Side-chain edits in a minibinder designed against a DNA repair methyltransferase

A phenylalanine on a strand of methylated-DNA--protein-cysteine methyltransferase, from an Oscillospiraceae bacterium, marks the site addressed by this 88-residue minibinder. A basic patch lies to one side, and a loop leading into a helix to the other. All structures and effects described here come from comparing computer predictions, not from measurement.

Target sequence: MRQFIHTPIGILELCADQRKLRSVSLVEEIGESISNPILEKALTQLQEYFAQKRKEFELFFLANGTPFQIAVWSKMREIPYGKVVTYGQLAAAIGQPSAVRAVANAVGQNPLLILQPCHRVVASDGLGGFSAGLEAKRTLLHLEGVEISENKAFSEKYLFTFS

Starting binder sequence: SGEERREFERAHREIVRLARSATPEQTPEVVRLIDELIDRFLGDEDAEELERELAEIRERYALDLEGNREAWLRLLAKAYERFERRLQ

Modelled complex:
Amino acid sequence: MRQFIHTPIGILELCADQRKLRSVSLVEEIGESISNPILEKALTQLQEYFAQKRKEFELFFLANGTPFQIAVWSKMREIPYGKVVTYGQLAAAIGQPSAVRAVANAVGQNPLLILQPCHRVVASDGLGGFSAGLEAKRTLLHLEGVEISENKAFSEKYLFTFS
Amino acid sequence: SGEERREFERAHREIVRLARSATPEQTPEVVRLIDELIDRFLGDEDAEELERELAEIRERYALDLEGNREAWLRLLAKAYERFERRLQ
């Protein structure tokens, strides 16, 4: 089952099965929709997020990946709305401080845009990359009230420290 | 239901075998197969409960492959129990 929404970052495709959300991704075109209660709940919450009326999500999803990917994505979900961390901080937080490149790759393989906040992970010296494109990353960070740093470290007031 | 039982037992046995030997790279396949087994053969309440447990296993054990393996085998045993009860 799938549904589509127009957002400031483009068209989002949401996929779900009978009981859980499976993916949130950017697509170029709206396709055929077959909705269910899971997708309707996700649509409502994403609309509220883009309207700046929601900062946290209450949705059930199962992101499937390798143990390393799951460790990265799970830790990434701890980053609060309006805050960022560096890839290095994320690597250290999962106990893999020397695996910064592997962490960046796992962040880029995130199947659940926004819900698993890959846009909140930045380089030590700027915005870094983004699988959905840098304009989408800028738009999401701007929406959350973060001042973008393109070629230098983000302001300390936006930096989050894992506990 | 005789055919359904044979299908369940075949699938369950194969998933148990894979779970016991799975490498880190094979864990997505194990998780996918457990999810399919639950969705196909269990009633809605049992399926919802066990799918949430499957998600919790992934979060709790993450990098700990042996922890994942032990938890998957326990979950698969629960799935077998719930299937047996559904047939009665």

The binder's second and third helices and the following loop face the target. Its acidic residues meet target Arg19, Lys20 and Arg22, its third helix crosses target Phe60, and its Pro28 rests on the target loop from Asn64 to Thr66. Edits always refer to the binder. Each variant is built on and compared with the current lead, initially the starting design.

According to the prediction, E48W makes the binder better at holding the target. Glu48, in the third helix, only grazes target Arg19, whereas tryptophan packs against it, and binder Glu51 gains a salt bridge to that arginine. A broad aromatic ring plausibly suits arginine's long, flat-ended side chain. This variant becomes the current lead.

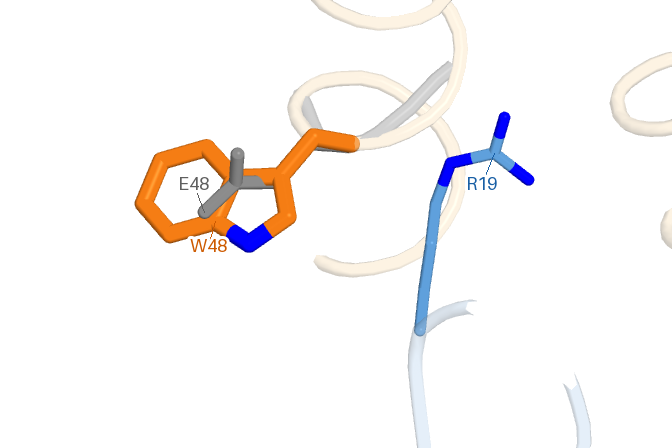
E48W beside target Arg19, with the old side chain gray, the new one orange and target residues blue. These views use one predicted model apiece and draw its polar contacts as dashes; the discussion ignores those that don't recur across predictions.

Model output for E51D/R52W indicates severely impaired binding. In the current lead, binder Glu51 pairs with target Arg19 and Lys20, and its neighbor Arg52 lies against target Phe60. The variant has no reliable bound arrangement. A shorter acid or a bulky ring could each be responsible.

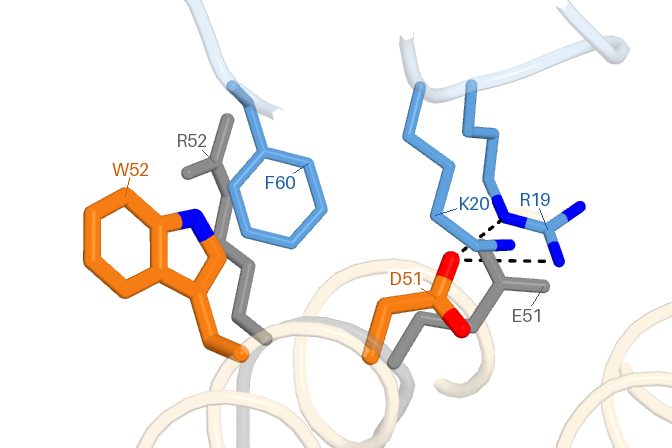
E51D/R52W with target Arg19, Lys20 and Phe60.

Grafting E25K/R52A/L63F onto the current lead is predicted to loosen its grip greatly. Binder position 25 gives up a marginal contact with target Thr66, and Ala52 scarcely reaches target Phe60. In the binder's loop, Phe63 meets target Phe68 and Ala71 as leucine does. Lost cover over Phe60 is a plausible cause, but is not isolated.

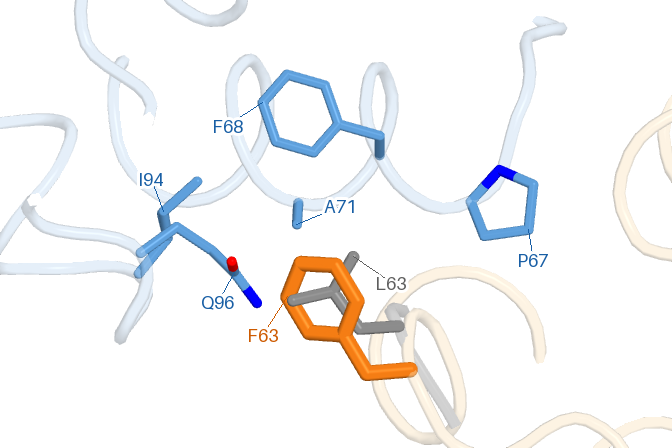
L63F with target Pro67, Phe68, Ala71, Ile94 and Gln96.

E51D alone, according to the prediction, makes the binder worse at holding the target. Aspartate keeps the salt bridge to target Lys20 and avoids the like charge of target Asp17, but loses target Arg19. In this setting the shorter acid apparently cannot span both basic residues. The milder loss suggests that R52W contributes to the collapse of E51D/R52W.

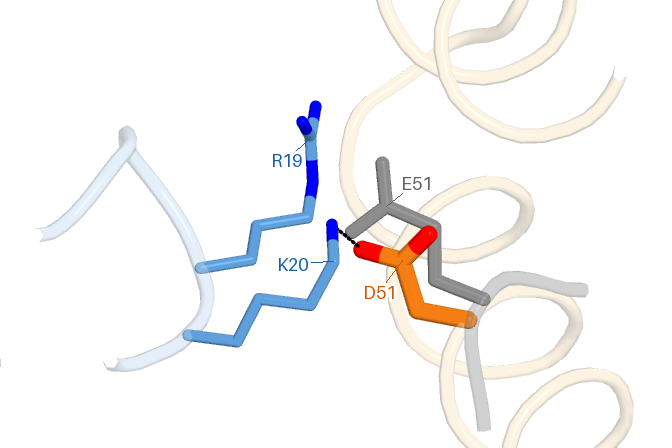
E51D with target Arg19 and Lys20.

For R32M/R58K, the model gives greatly impaired binding. Binder position 32, in the second helix, only brushes target Asn64 before and after. In the third helix, Lys58 reproduces arginine's packing on target Leu62 and Ile70 and its hydrogen bond to the backbone of target Ala63. The contacts do not explain the loss.

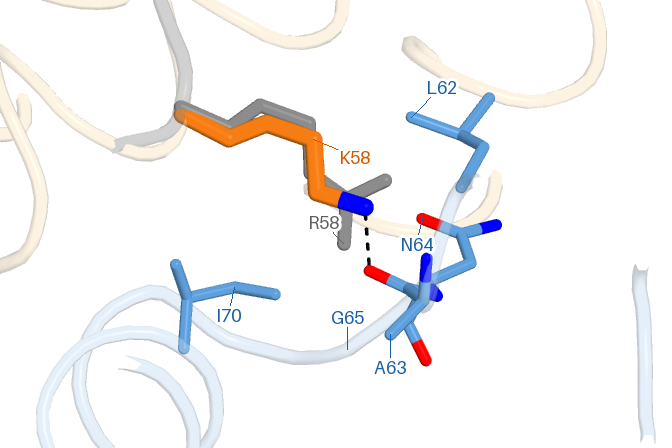
R58K with target Leu62, Ala63, Asn64, Gly65 and Ile70.

Adding E51D/R58Q/L63F to the current lead leaves its predicted grip about the same. Here binder Asp51 reaches target Arg19 as well as Lys20 and packs on Phe60. Binder Gln58 retains only target Ile70, while Phe63 exchanges target Phe68 for Ile94. Since E51D is unfavorable alone, its companions seem to compensate, but the current lead stays in place.

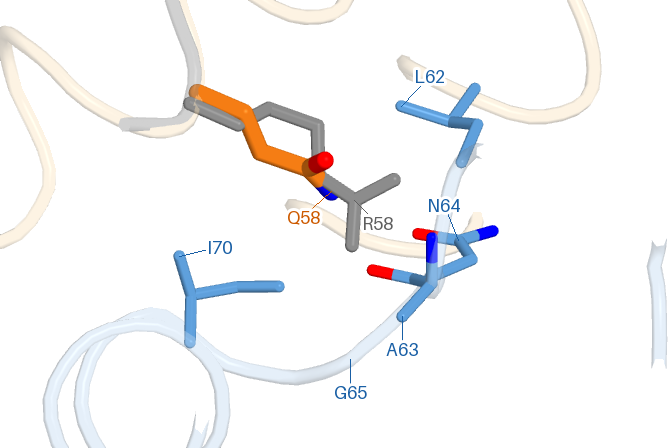
R58Q with target Leu62, Ala63, Asn64, Gly65 and Ile70.

The prediction for L63F alone is a binder that holds the target less well. Leucine and phenylalanine both pack on target Phe68 and Ala71, so the ring adds bulk without a new partner. With E51D and L63F each unfavorable singly, R58Q is the likeliest source of compensation in the previous variant.

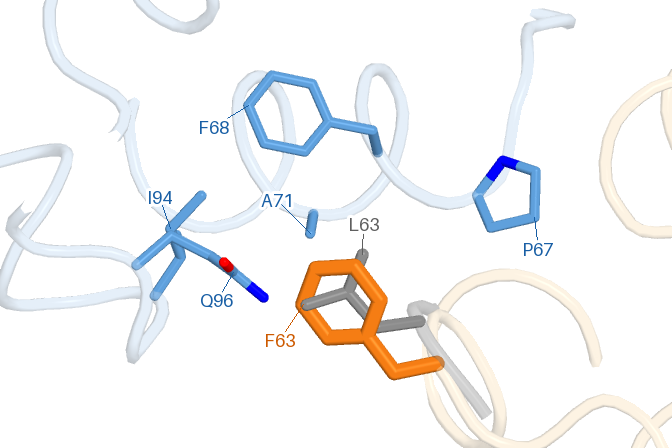
L63F with target Pro67, Phe68, Ala71, Ile94 and Gln96.

Model output for E51Y shows impaired binding. Tyrosine packs on target Arg19, Lys20 and Phe60 but gives up glutamate's salt bridges, and binder Glu59 loses its hydrogen bond to target Ser74. Added packing apparently cannot replace a negative charge beside this basic patch.

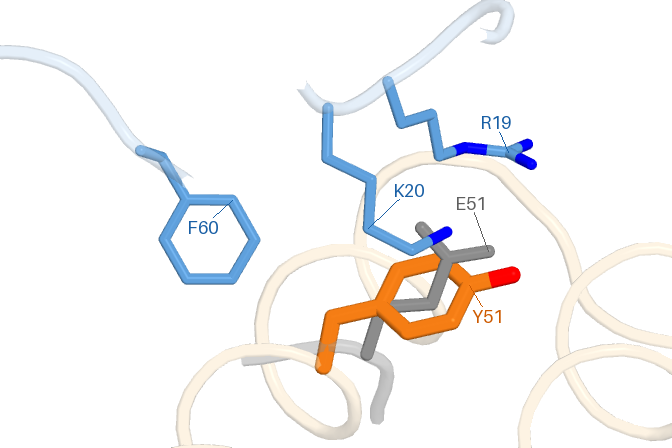
E51Y with target Arg19, Lys20 and Phe60.

Grafting T27V/R58Q onto the current lead improves its predicted grip. Binder Val27, in the second helix, packs on target Pro67 as threonine does, with a methyl in place of a hydroxyl that may better suit the nonpolar ring. Gln58 preserves arginine's contacts with target Leu62, Ile70 and the Ala63 backbone without carrying a charge. Binder Leu63 also gains target Pro67. Neither edit is isolated, and both pass into the current lead.

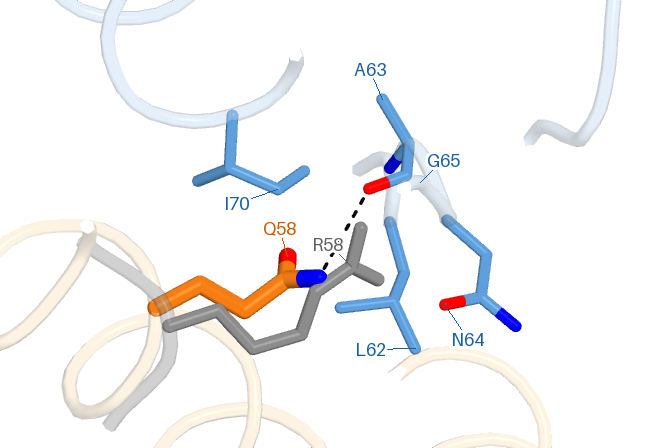
R58Q with target Leu62, Ala63, Asn64, Gly65 and Ile70.

According to the prediction, E51L/A62L makes the binder far worse at holding the target, and no dependable complex emerges. Leu51 removes the acid that pairs with target Arg19 and Lys20, while binder Leu62 enlarges a small loop residue lying against target Ala71. Lost charge, crowding or both could be at fault.

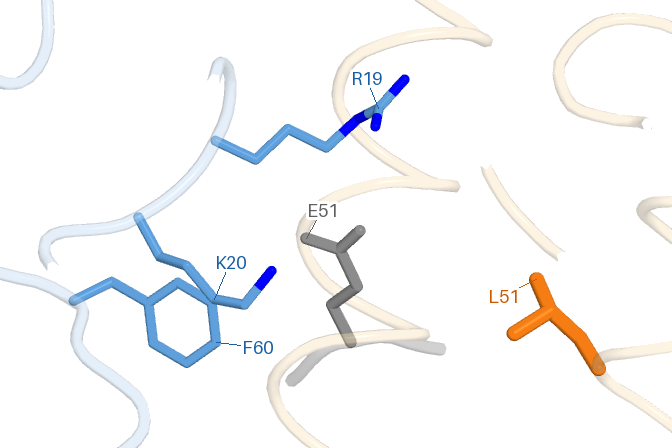
E51L overlaid on the current lead's pose, with target Arg19, Lys20 and Phe60.

The model's result for P28F is strongly impaired binding. Binder Pro28 packs on target Gly65 and Thr66 and makes a backbone hydrogen bond to Asn64. Phenylalanine merely packs on Asn64, and binder Pro24 and Val31 lose their contacts with target Pro67 and Asn64, respectively. Compact proline probably lets the second helix sit close to this loop.

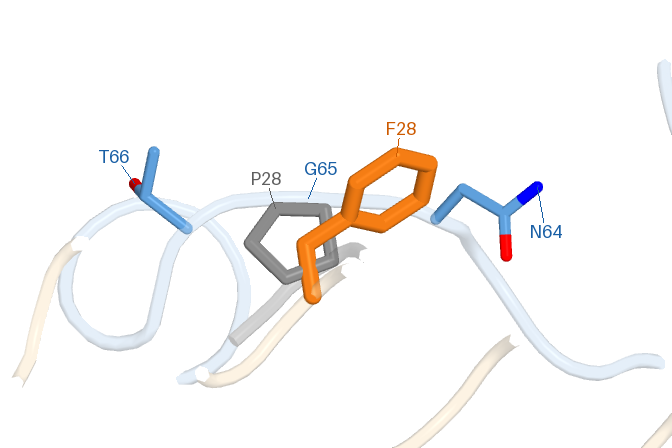
P28F with target Asn64, Gly65 and Thr66.

Placing V31Y/A62M on the current lead is expected to loosen its grip sharply. Binder Val31, in the second helix, packs on target Asn64, but tyrosine finds no stable partner, and the hydrogen bond from binder Pro28 disappears. Binder Met62 reaches only target Ala71, as alanine does. Either enlargement could displace the binder.

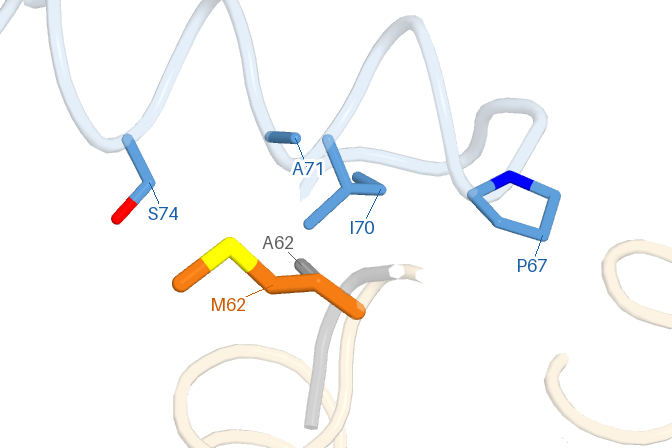
A62M with target Pro67, Ile70, Ala71 and Ser74.

D35K/L54N is predicted to make the binder much worse at holding the target, with no trustworthy docked structure. Binder Asp35 forms salt bridges with target Lys20 and Arg22, so lysine presumably turns attraction into repulsion. Asn54 also puts a polar group where binder Leu54 packs on target Leu62. The two effects cannot be separated.

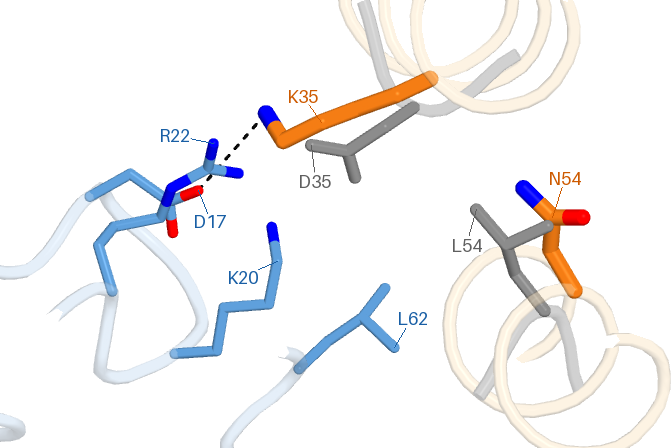
D35K/L54N with target Asp17, Lys20, Arg22 and Leu62.

Model output for V31F/D35E/E51D indicates improved binding. Binder Phe31 keeps valine's contact with target Asn64 and extends to target Leu62, a suitable nonpolar partner. Binder Glu35 still pairs with target Lys20 and Arg22, and Asp51 with Arg19 and Lys20, but neither position now lies close to the like charge of target Asp17. Binder Asp44 loses target Arg19, and Leu63 loses target Phe68. All three edits enter the current lead, including E51D, whose value evidently depends on its surroundings.

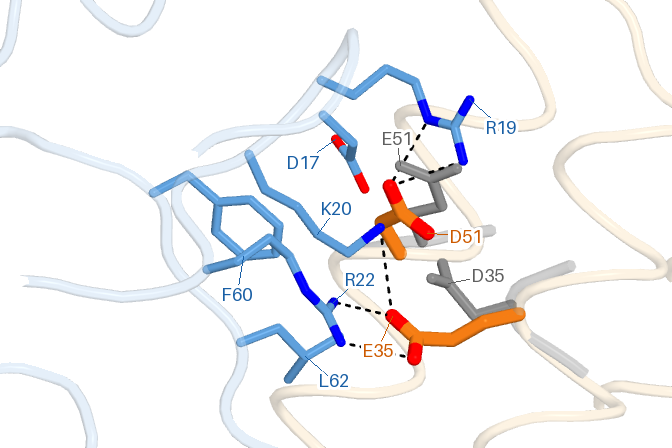
E51D/D35E with target Asp17, Arg19, Lys20, Arg22, Phe60 and Leu62.

Grafting D51Y onto the current lead greatly loosens its predicted grip. Tyrosine packs on target Arg19 and Lys20 but forfeits aspartate's salt bridges and its contact with target Phe60. Binder Pro28 and Phe31 also lose their interactions with target Asn64. As with E51Y, the position appears to need an acid.

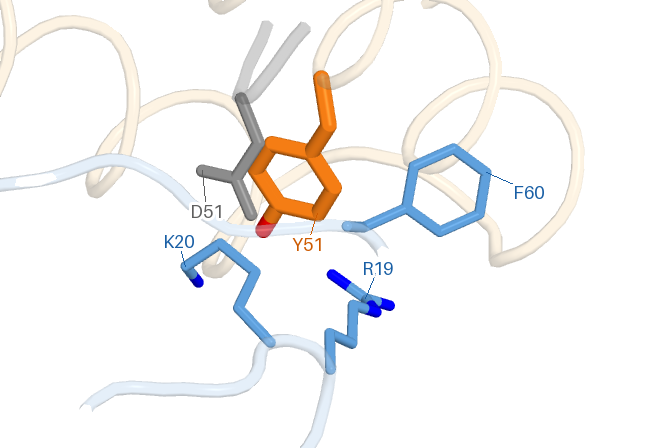
D51Y with target Arg19, Lys20 and Phe60.

According to the prediction, F31L leaves the binder far worse at holding the target. Leucine still touches target Asn64 but falls short of target Leu62, although binder Gln58 picks up that residue. This single edit suggests that the reach of the phenyl ring matters to the current lead.

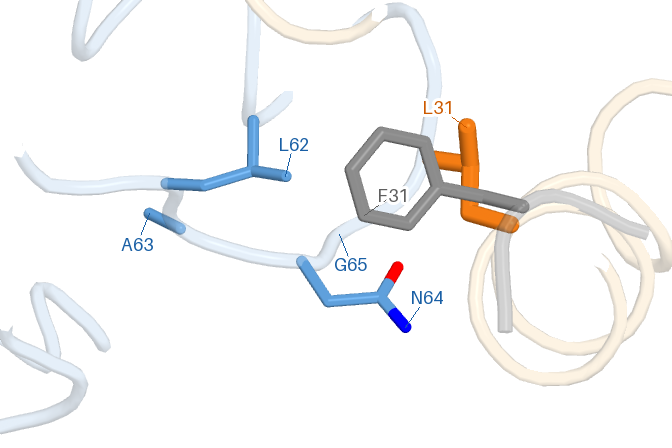
F31L with target Leu62, Ala63, Asn64 and Gly65.

For D39H/A62I, the model reports severely impaired binding and no credible bound arrangement. Histidine removes the charge with which binder Asp39, in the second helix, pairs with target Arg19. Isoleucine adds branched bulk where binder Ala62 fits against target Ile70 and Ala71. Either could account for the loss.

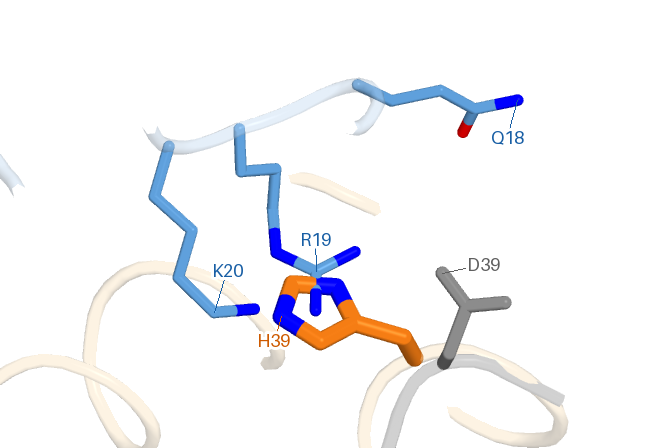
D39H overlaid on the current lead's pose, with target Gln18, Arg19 and Lys20.

The best design overall carries T27V/V31F/D35E/E48W/E51D/R58Q. It is predicted to bind far better than the starting design, and its modelled interface is a confident one.

Final binder sequence: SGEERREFERAHREIVRLARSATPEQVPEVFRLIEELIDRFLGDEDAWELDRELAEIQERYALDLEGNREAWLRLLAKAYERFERRLQ

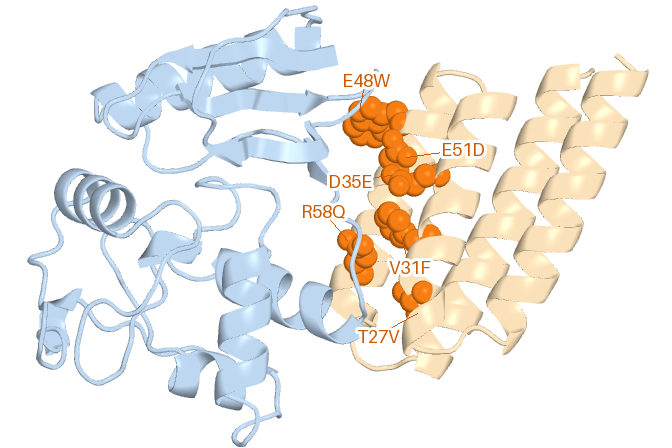
The final complex, with the target pale blue, the binder pale orange and side chains that differ from the start as orange spheres.

The predictions favor acids at binder positions 35, 39 and 51, facing target Arg19, Lys20 and Arg22 while staying clear of Asp17. Evidence is most direct at 51, where tyrosine is unfavorable in both settings and the better acid length depends on the accompanying edits. Tryptophan is favored over glutamate at 48, although its contact with target Arg19 is not evident in the final model.

Along the rest of the site, the predictions favor close, mostly nonpolar packing. Binder Pro28 fits the target loop, Phe31 spans target Leu62 and Asn64, and Pro24, Val27 and Leu63 gather around target Pro67. Binder Arg52 and Ala55 cover target Phe60, and Leu54 meets target Leu62. Binder Gln58 offers a neutral hydrogen bond to the target Ala63 backbone, and Glu59 pairs with target Arg77.

Single edits argue against phenylalanine at binder positions 28 and 63 and leucine at 31. Enlarging Ala62, replacing Arg52 and removing the acids at 35 or 39 also look best avoided, though these changes appear only in combination with others.